Side-chain variants of a nanobody against a molybdopterin synthase subunit

The target was the sulfur carrier subunit of a bacterial molybdopterin synthase, an enzyme of molybdenum cofactor biosynthesis. The site took in a helical face with exposed alanine, threonine and methionine side chains, a neighbouring strand, and a glutamate just beyond that face.

Target sequence: MATVIFFASIREDLGTNQMSVDIESGTRVSALINALATMNGPEWGAILKAENIKIAVNQELITSDIELNAQDEVAFFPPVTGG

Starting binder, a nanobody of 124 residues: QVQLQESGGGLVQAGGSLRLSCTTSGFTDDDYVLSWFRQAPGEEREFVGAITWKFGIAKYADSVKGRFTISRDNAKNTFYLQMNSLKTEDTAVYYCAKRDDGYRGFSSPEYDYWGQGTQVTVSS

Computed backbone of the complex, before any changes:
């Protein structure tokens, strides 16, 4: 199963710090985000698709819509300010 | 009109496996959540797991993670619950259910359509 982790204000806004999901290898990050919005409501989509959100897959920041493996860790961060 | 029908329930020994099917009809879109719930005697319906039909991405209750898998077959309008390493506490009536978009939880009042249920009994 893949692990989805939410940090800082994202965790507070969504009300959870992590969840496990079953995905097939080849699932794109965008499909994961859309599925989370379908599962948990449109506010999840608005928060996770915000322009300034950072995404890491297996502790490496991504800059494009990559394909995931079934056991990947996907983390969502708000932008860092002053920090 | 939306209809769901469960099948595949039965009697199985602890440690065994069973696969439930939920046949669906009357769906007019593909952006919805299909789920399995279960209800033991005297208990409230308990969430087991969900799958997004469009994306095929699933989540599970902690009590069944690693033992149960949800999958779908779009060509047959069917989704499945594969139950492995069954325990006596998995004994329940299992229901499939459909939730439309706009809802955000996995509690039973948020589901619009329900099957009739199929009994699963796990003996020691």

All structures here were computed, and each outcome reflects a prediction about the interface rather than a measured affinity. Residues are numbered sequentially along each chain, not by an antibody scheme.

In the starting model, binder CDR2 residues T52, F55 and I57 covered the helical face, while binder A58 and Y60 hydrogen-bonded to target D22 on the strand. CDR1 met target T38 through D31 and V33. CDR3 reached the target stretch from T38 to E43 through R99, R104 and F106. Each candidate was built on, and compared with, the best design up to that point, called the template.

A58S, in CDR2, ranked far worse than the starting design. The alanine had formed a backbone-to-backbone hydrogen bond with target D22, and the serine variant could not be placed reliably on the target. Serine has the same backbone groups, so the cost may have come from fitting a polar hydroxyl where the chains lay close together.

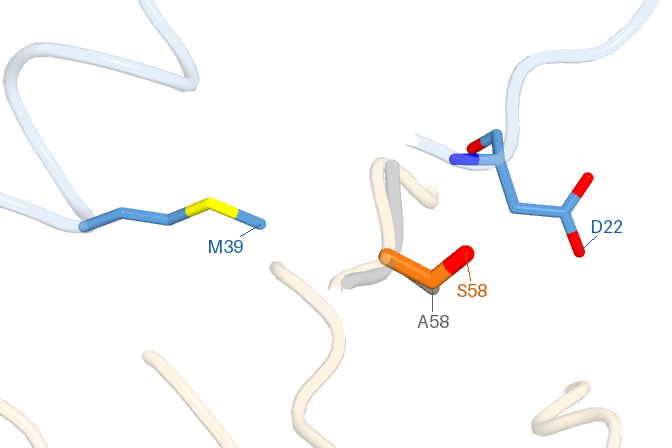
A58S laid onto the earlier design's pose near target D22 and M39, with the old side chain gray, the new one orange and target residues blue. Throughout, dashed lines are the polar contacts of just the one model drawn; only those that persist from model to model count as bonds in the text.

The CDR3 pair D101A and F106Y was predicted to be advantageous and became the template. Binder D101 had made no consistent contact, whereas A101 rested against target T38. Binder Y106 kept the ring's contact with target M39 and added a hydrogen bond to that residue's backbone. Removing a charge beside the helix and adding a hydroxyl near its end were both plausible gains, but neither was tested alone.

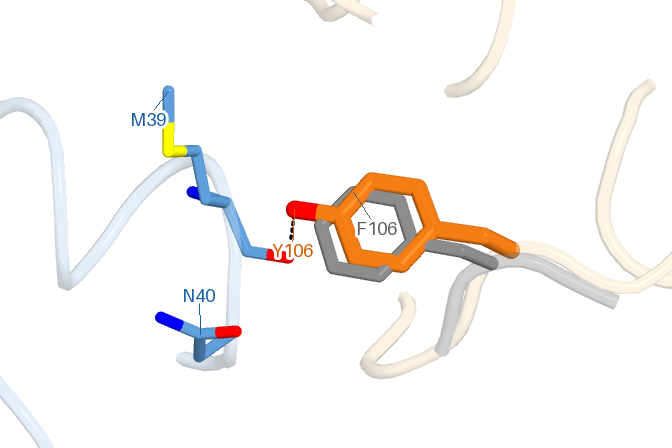
F106Y beside target M39 and N40.

With A58R and R104T together, the modelled interface deteriorated sharply, and no dependable binding geometry emerged. In the template, binder A58 had bonded to the backbone of target D22, while binder R104 had lain against target N40 and formed a salt bridge with E43. Arginine may have been too bulky at position 58, and threonine could not supply the charge pair. Either could explain the loss, and neither was kept.

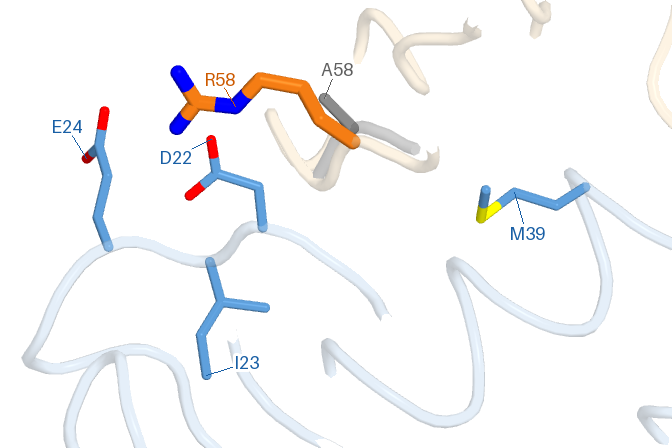
A58R with target D22, I23, E24 and M39.

Y32F, in CDR1, increased predicted affinity and was carried forward. Both rings only grazed target T38, so the contacts did not explain the gain. Removing the hydroxyl may have suited the local packing of the loop that presented binder D31 and V33.

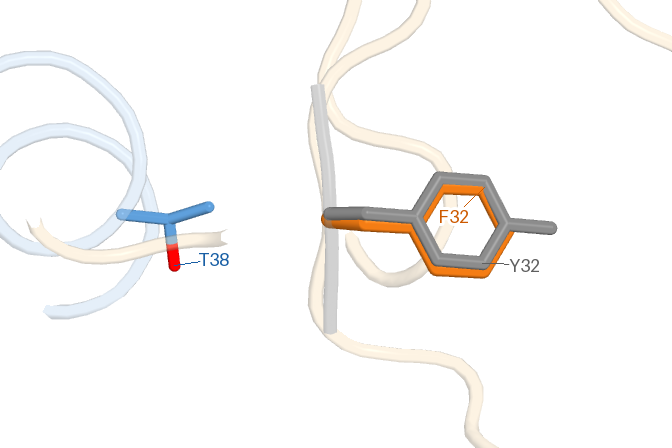
Y32F next to target T38.

Predicted binding was much weaker with F55V, and the template stood. The binder's phenylalanine had stretched across target A31, N34 and A35, but valine reached only A31. Alanines leave a low, nonpolar patch on a helix, which a broad ring probably covered better than a short, branched side chain could.

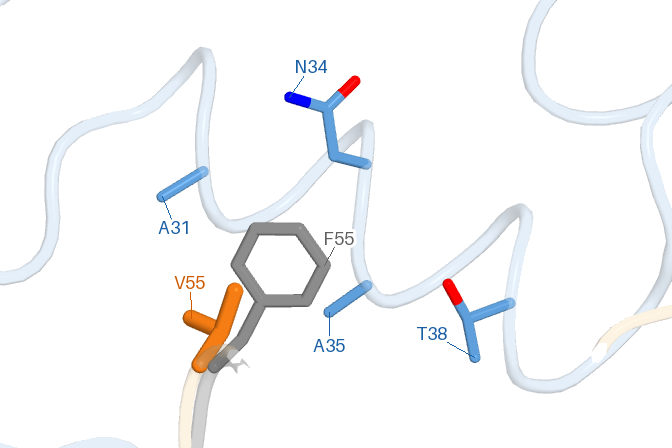
F55V against target A31, N34, A35 and T38.

The candidate carrying I57H ranked far below the template. Binder I57 had nestled among target V21, I23, L32 and A35, a hydrophobic cluster between strand and helix. With histidine the model settled on no convincing complex, suggesting that a flat, polar ring was a poor match for this aliphatic surface.

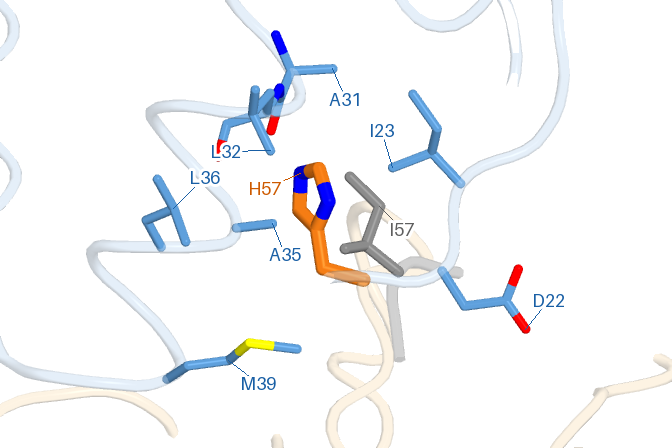
I57H laid onto the earlier design's pose, near target I23, L32, A35 and L36.

Combining T52S with F55N was predicted to be damaging, and the pair was dropped. Binder S52 still met target A35 and M39 but lost the threonine's contact with T38. Binder N55 touched only target A35, giving up A31 and N34. Elsewhere, binder V33 and R99 gained contact with target M39. That adjustment might explain why the decline was smaller than for F55V, although the effects of the two mutations could not be separated.

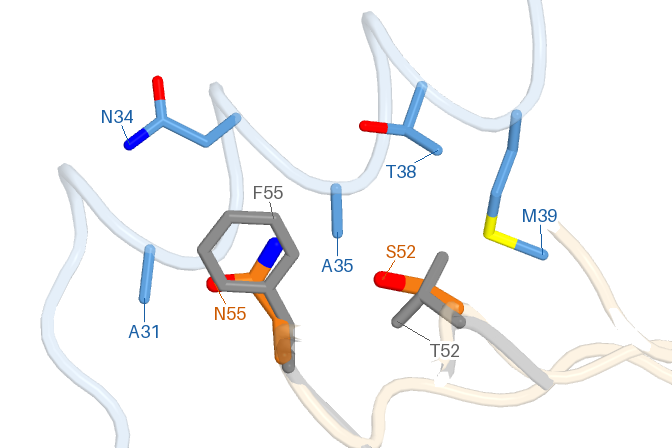
F55N and T52S with target A31, N34, A35, T38 and M39.

F32T with R104N lowered predicted affinity greatly. Binder position 32 still only brushed target T38, but the neighbouring binder D31 lost its hydrogen bond to that residue. Binder N104 stayed against target N40 and replaced the salt bridge to E43 with a hydrogen bond. A disturbed CDR1, the missing charge pair or both could have been responsible, and the template was unchanged.

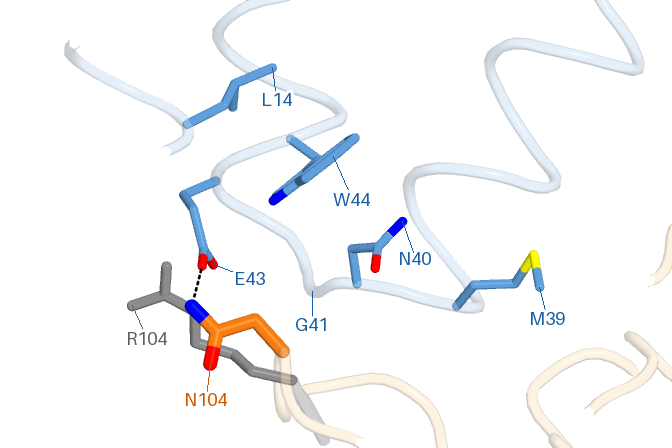
R104N near target M39, N40, G41, E43 and W44.

I57N was predicted to be severely damaging. Where the binder's isoleucine had fitted against target V21, I23, L32 and A35, asparagine left the nanobody without a well-defined placement. Burying an amide among hydrocarbon side chains removes it from water without offering new hydrogen bonds. Together with I57H, this pointed to a need for nonpolar character at the position.

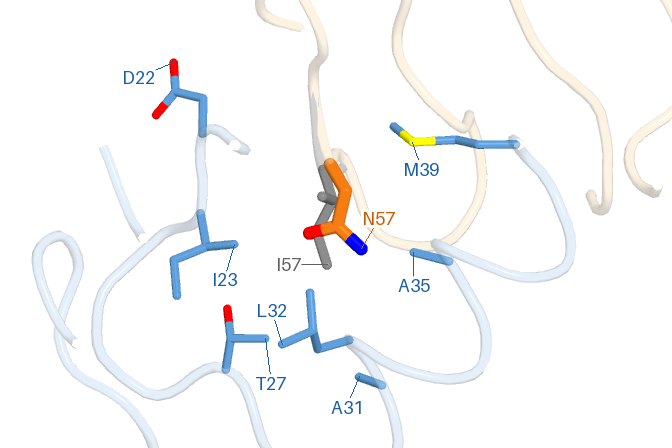
I57N laid onto the earlier design's pose, near target I23, T27, L32 and A35.

The mutation F32R made the modelled interface deteriorate markedly. The phenylalanine's marginal contact with target T38 gave way to no persistent contact, and binder D31 again lost its hydrogen bond to T38. The same bond had disappeared in the candidate containing F32T, so an aromatic ring at position 32 may have helped hold D31 in place. A residue could evidently matter while hardly meeting the target.

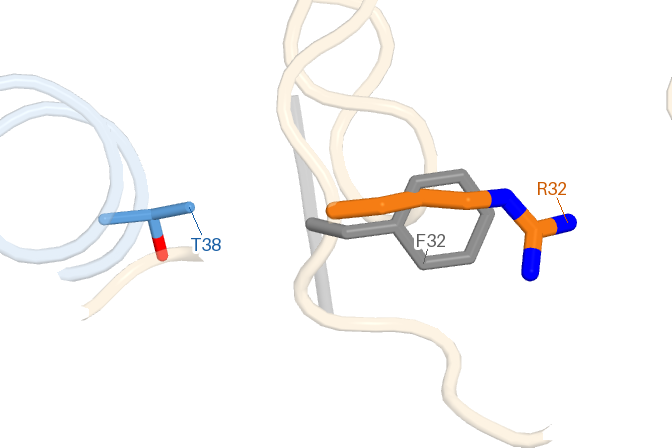
F32R beside target T38.

K59D, in CDR2, was predicted to be tolerated, ranking about level with the template, which kept its lysine. Both side chains lay against target M39. Binder V33 gained a contact with M39, while binder Y106 lost its hydrogen bond to the M39 backbone. These shifts may have offset each other, and the indifference to a charge reversal suggested that the lysine's positive charge contributed little.

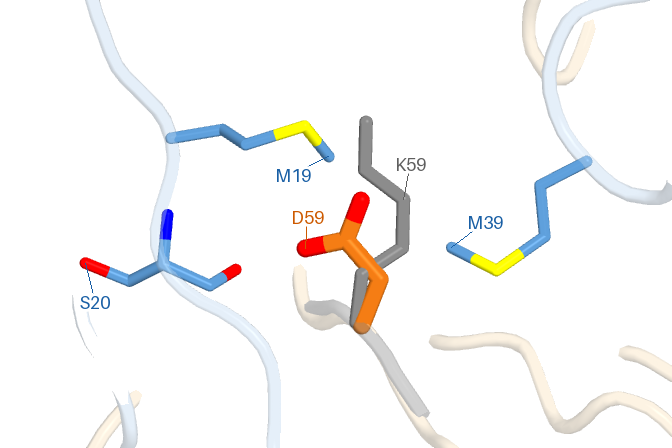
K59D with target M19, S20 and M39.

A candidate with V33Q and T52W ranked far worse and was set aside. Binder V33 had touched target T38, and binder T52 had sat against target A35, T38 and M39. With both enlarged, the model gave no trustworthy arrangement of the complex. Crowding against the helix was a likely cause, though this pair alone could not show which mutation mattered.

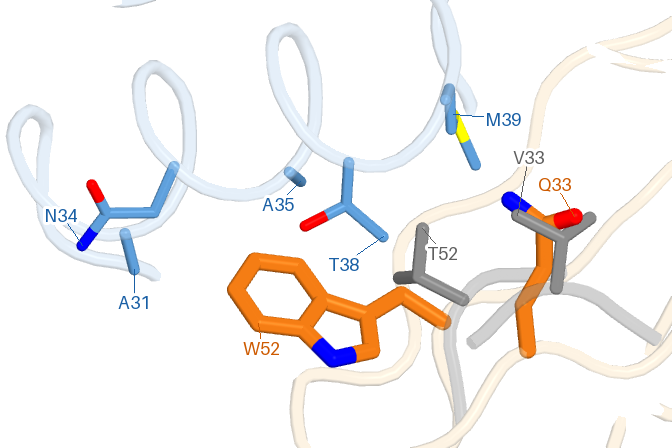
T52W and V33Q facing target A31, N34, A35, T38 and M39.

T52Y on its own left predicted binding far weaker. The threonine's close fit against target A35, T38 and M39 was replaced by an uncertain docking of the whole binder. Both candidates with an aromatic residue here had behaved this way, whereas the one with serine had stayed in place, so the space probably admitted only a small side chain.

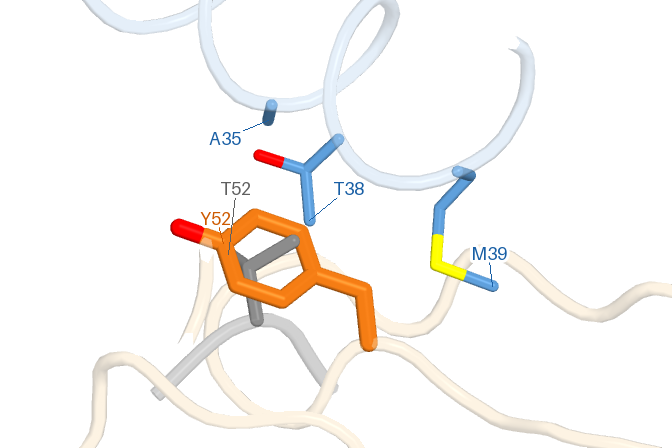
T52Y at target A35, T38 and M39.

With F55Y, the modelled interface improved, and this candidate became the template. Tyrosine covered target A31, N34 and A35 just as phenylalanine had, preserving the reach that valine and asparagine lacked. No new hydrogen bond appeared to account for the gain. The hydroxyl may simply have suited a partly exposed position near the polar target N34.

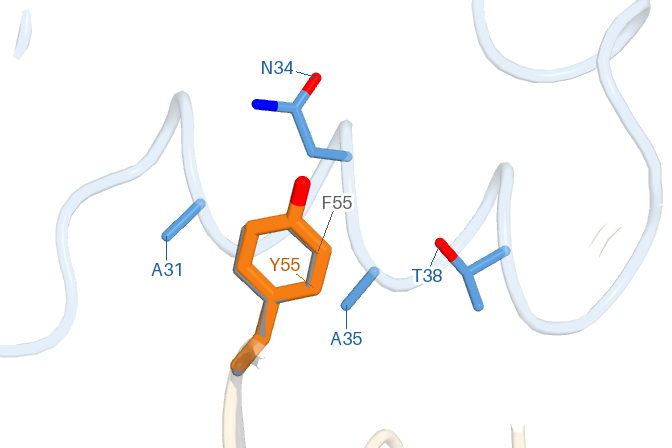
F55Y against target A31, N34, A35 and T38.

Predicted affinity decreased steeply with V33Q alone. The glutamine exchanged valine's contact with target T38 for a hydrogen bond to the backbone of target M39. Around it, binder K59 parted from M39, binder R99 lost its bond to the T38 backbone, and binder A101 no longer touched T38. The longer, polar side chain seemed to gain its own bond by unsettling its neighbours, and valine was retained.

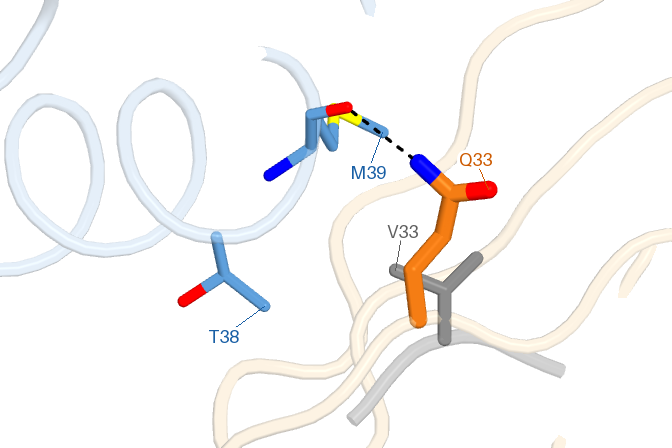
V33Q with target T38 and M39.

Y55F combined with A58S ranked far worse than the template. Binder F55 still covered target A31, N34 and A35, and binder S58 kept the backbone hydrogen bond with target D22, so the contacts offered no explanation. The single mutations were more informative: Y55F undid a predicted gain, and A58S alone had been strongly unfavourable in the starting design. Both probably contributed, the serine perhaps more.

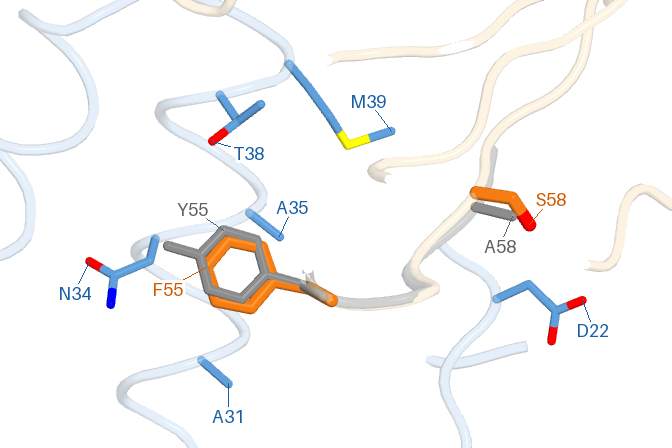
Y55F and A58S with target D22, A31, N34, A35, T38 and M39.

The best design of the series carried Y32F, F55Y, D101A and F106Y. It ranked far better than the start, and its interface was predicted with confidence.

Final sequence: QVQLQESGGGLVQAGGSLRLSCTTSGFTDDDFVLSWFRQAPGEEREFVGAITWKYGIAKYADSVKGRFTISRDNAKNTFYLQMNSLKTEDTAVYYCAKRDAGYRGYSSPEYDYWGQGTQVTVSS

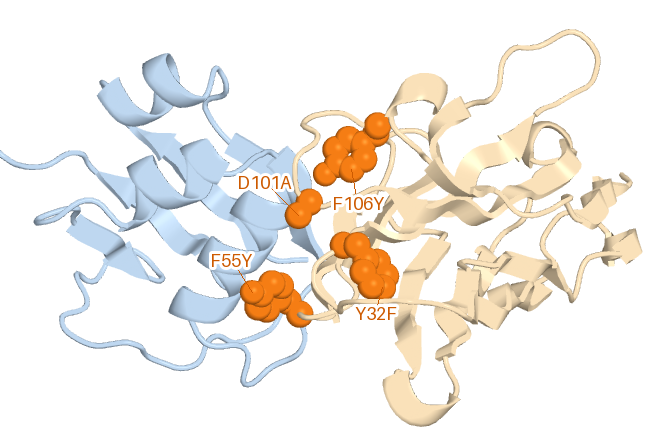
The whole final complex, with the target pale blue, the binder pale orange and the side chains that differ from the start as orange spheres.

Overall, the predictions favoured a binder whose CDR2 fitted closely over the target's helix and strand. That meant a hydrophobic isoleucine at binder position 57 for target V21, I23, L32 and A35, and an aromatic ring at 55, preferably tyrosine, across target A31, N34 and A35. It also meant a compact threonine at 52, and alanine at 58, where the backbone paired with target D22. Binder position 59 accepted either charge.

Around target T38 and M39, the models preferred small nonpolar side chains at binder positions 33 and 101, with hydrogen bonds from binder D31, R99 and Y106, although A101 and Y106 were supported only as a pair. Phenylalanine ranked best at binder position 32, possibly as a support for CDR1. Arginine at 104 supplied the salt bridge to target E43, but was only ever replaced alongside another mutation. The predictions argued against polar residues at 57, bulky rings at 52, loss of the ring at 32 or 55, serine at 58, and glutamine at 33, whose added hydrogen bond came at the expense of the surrounding contacts.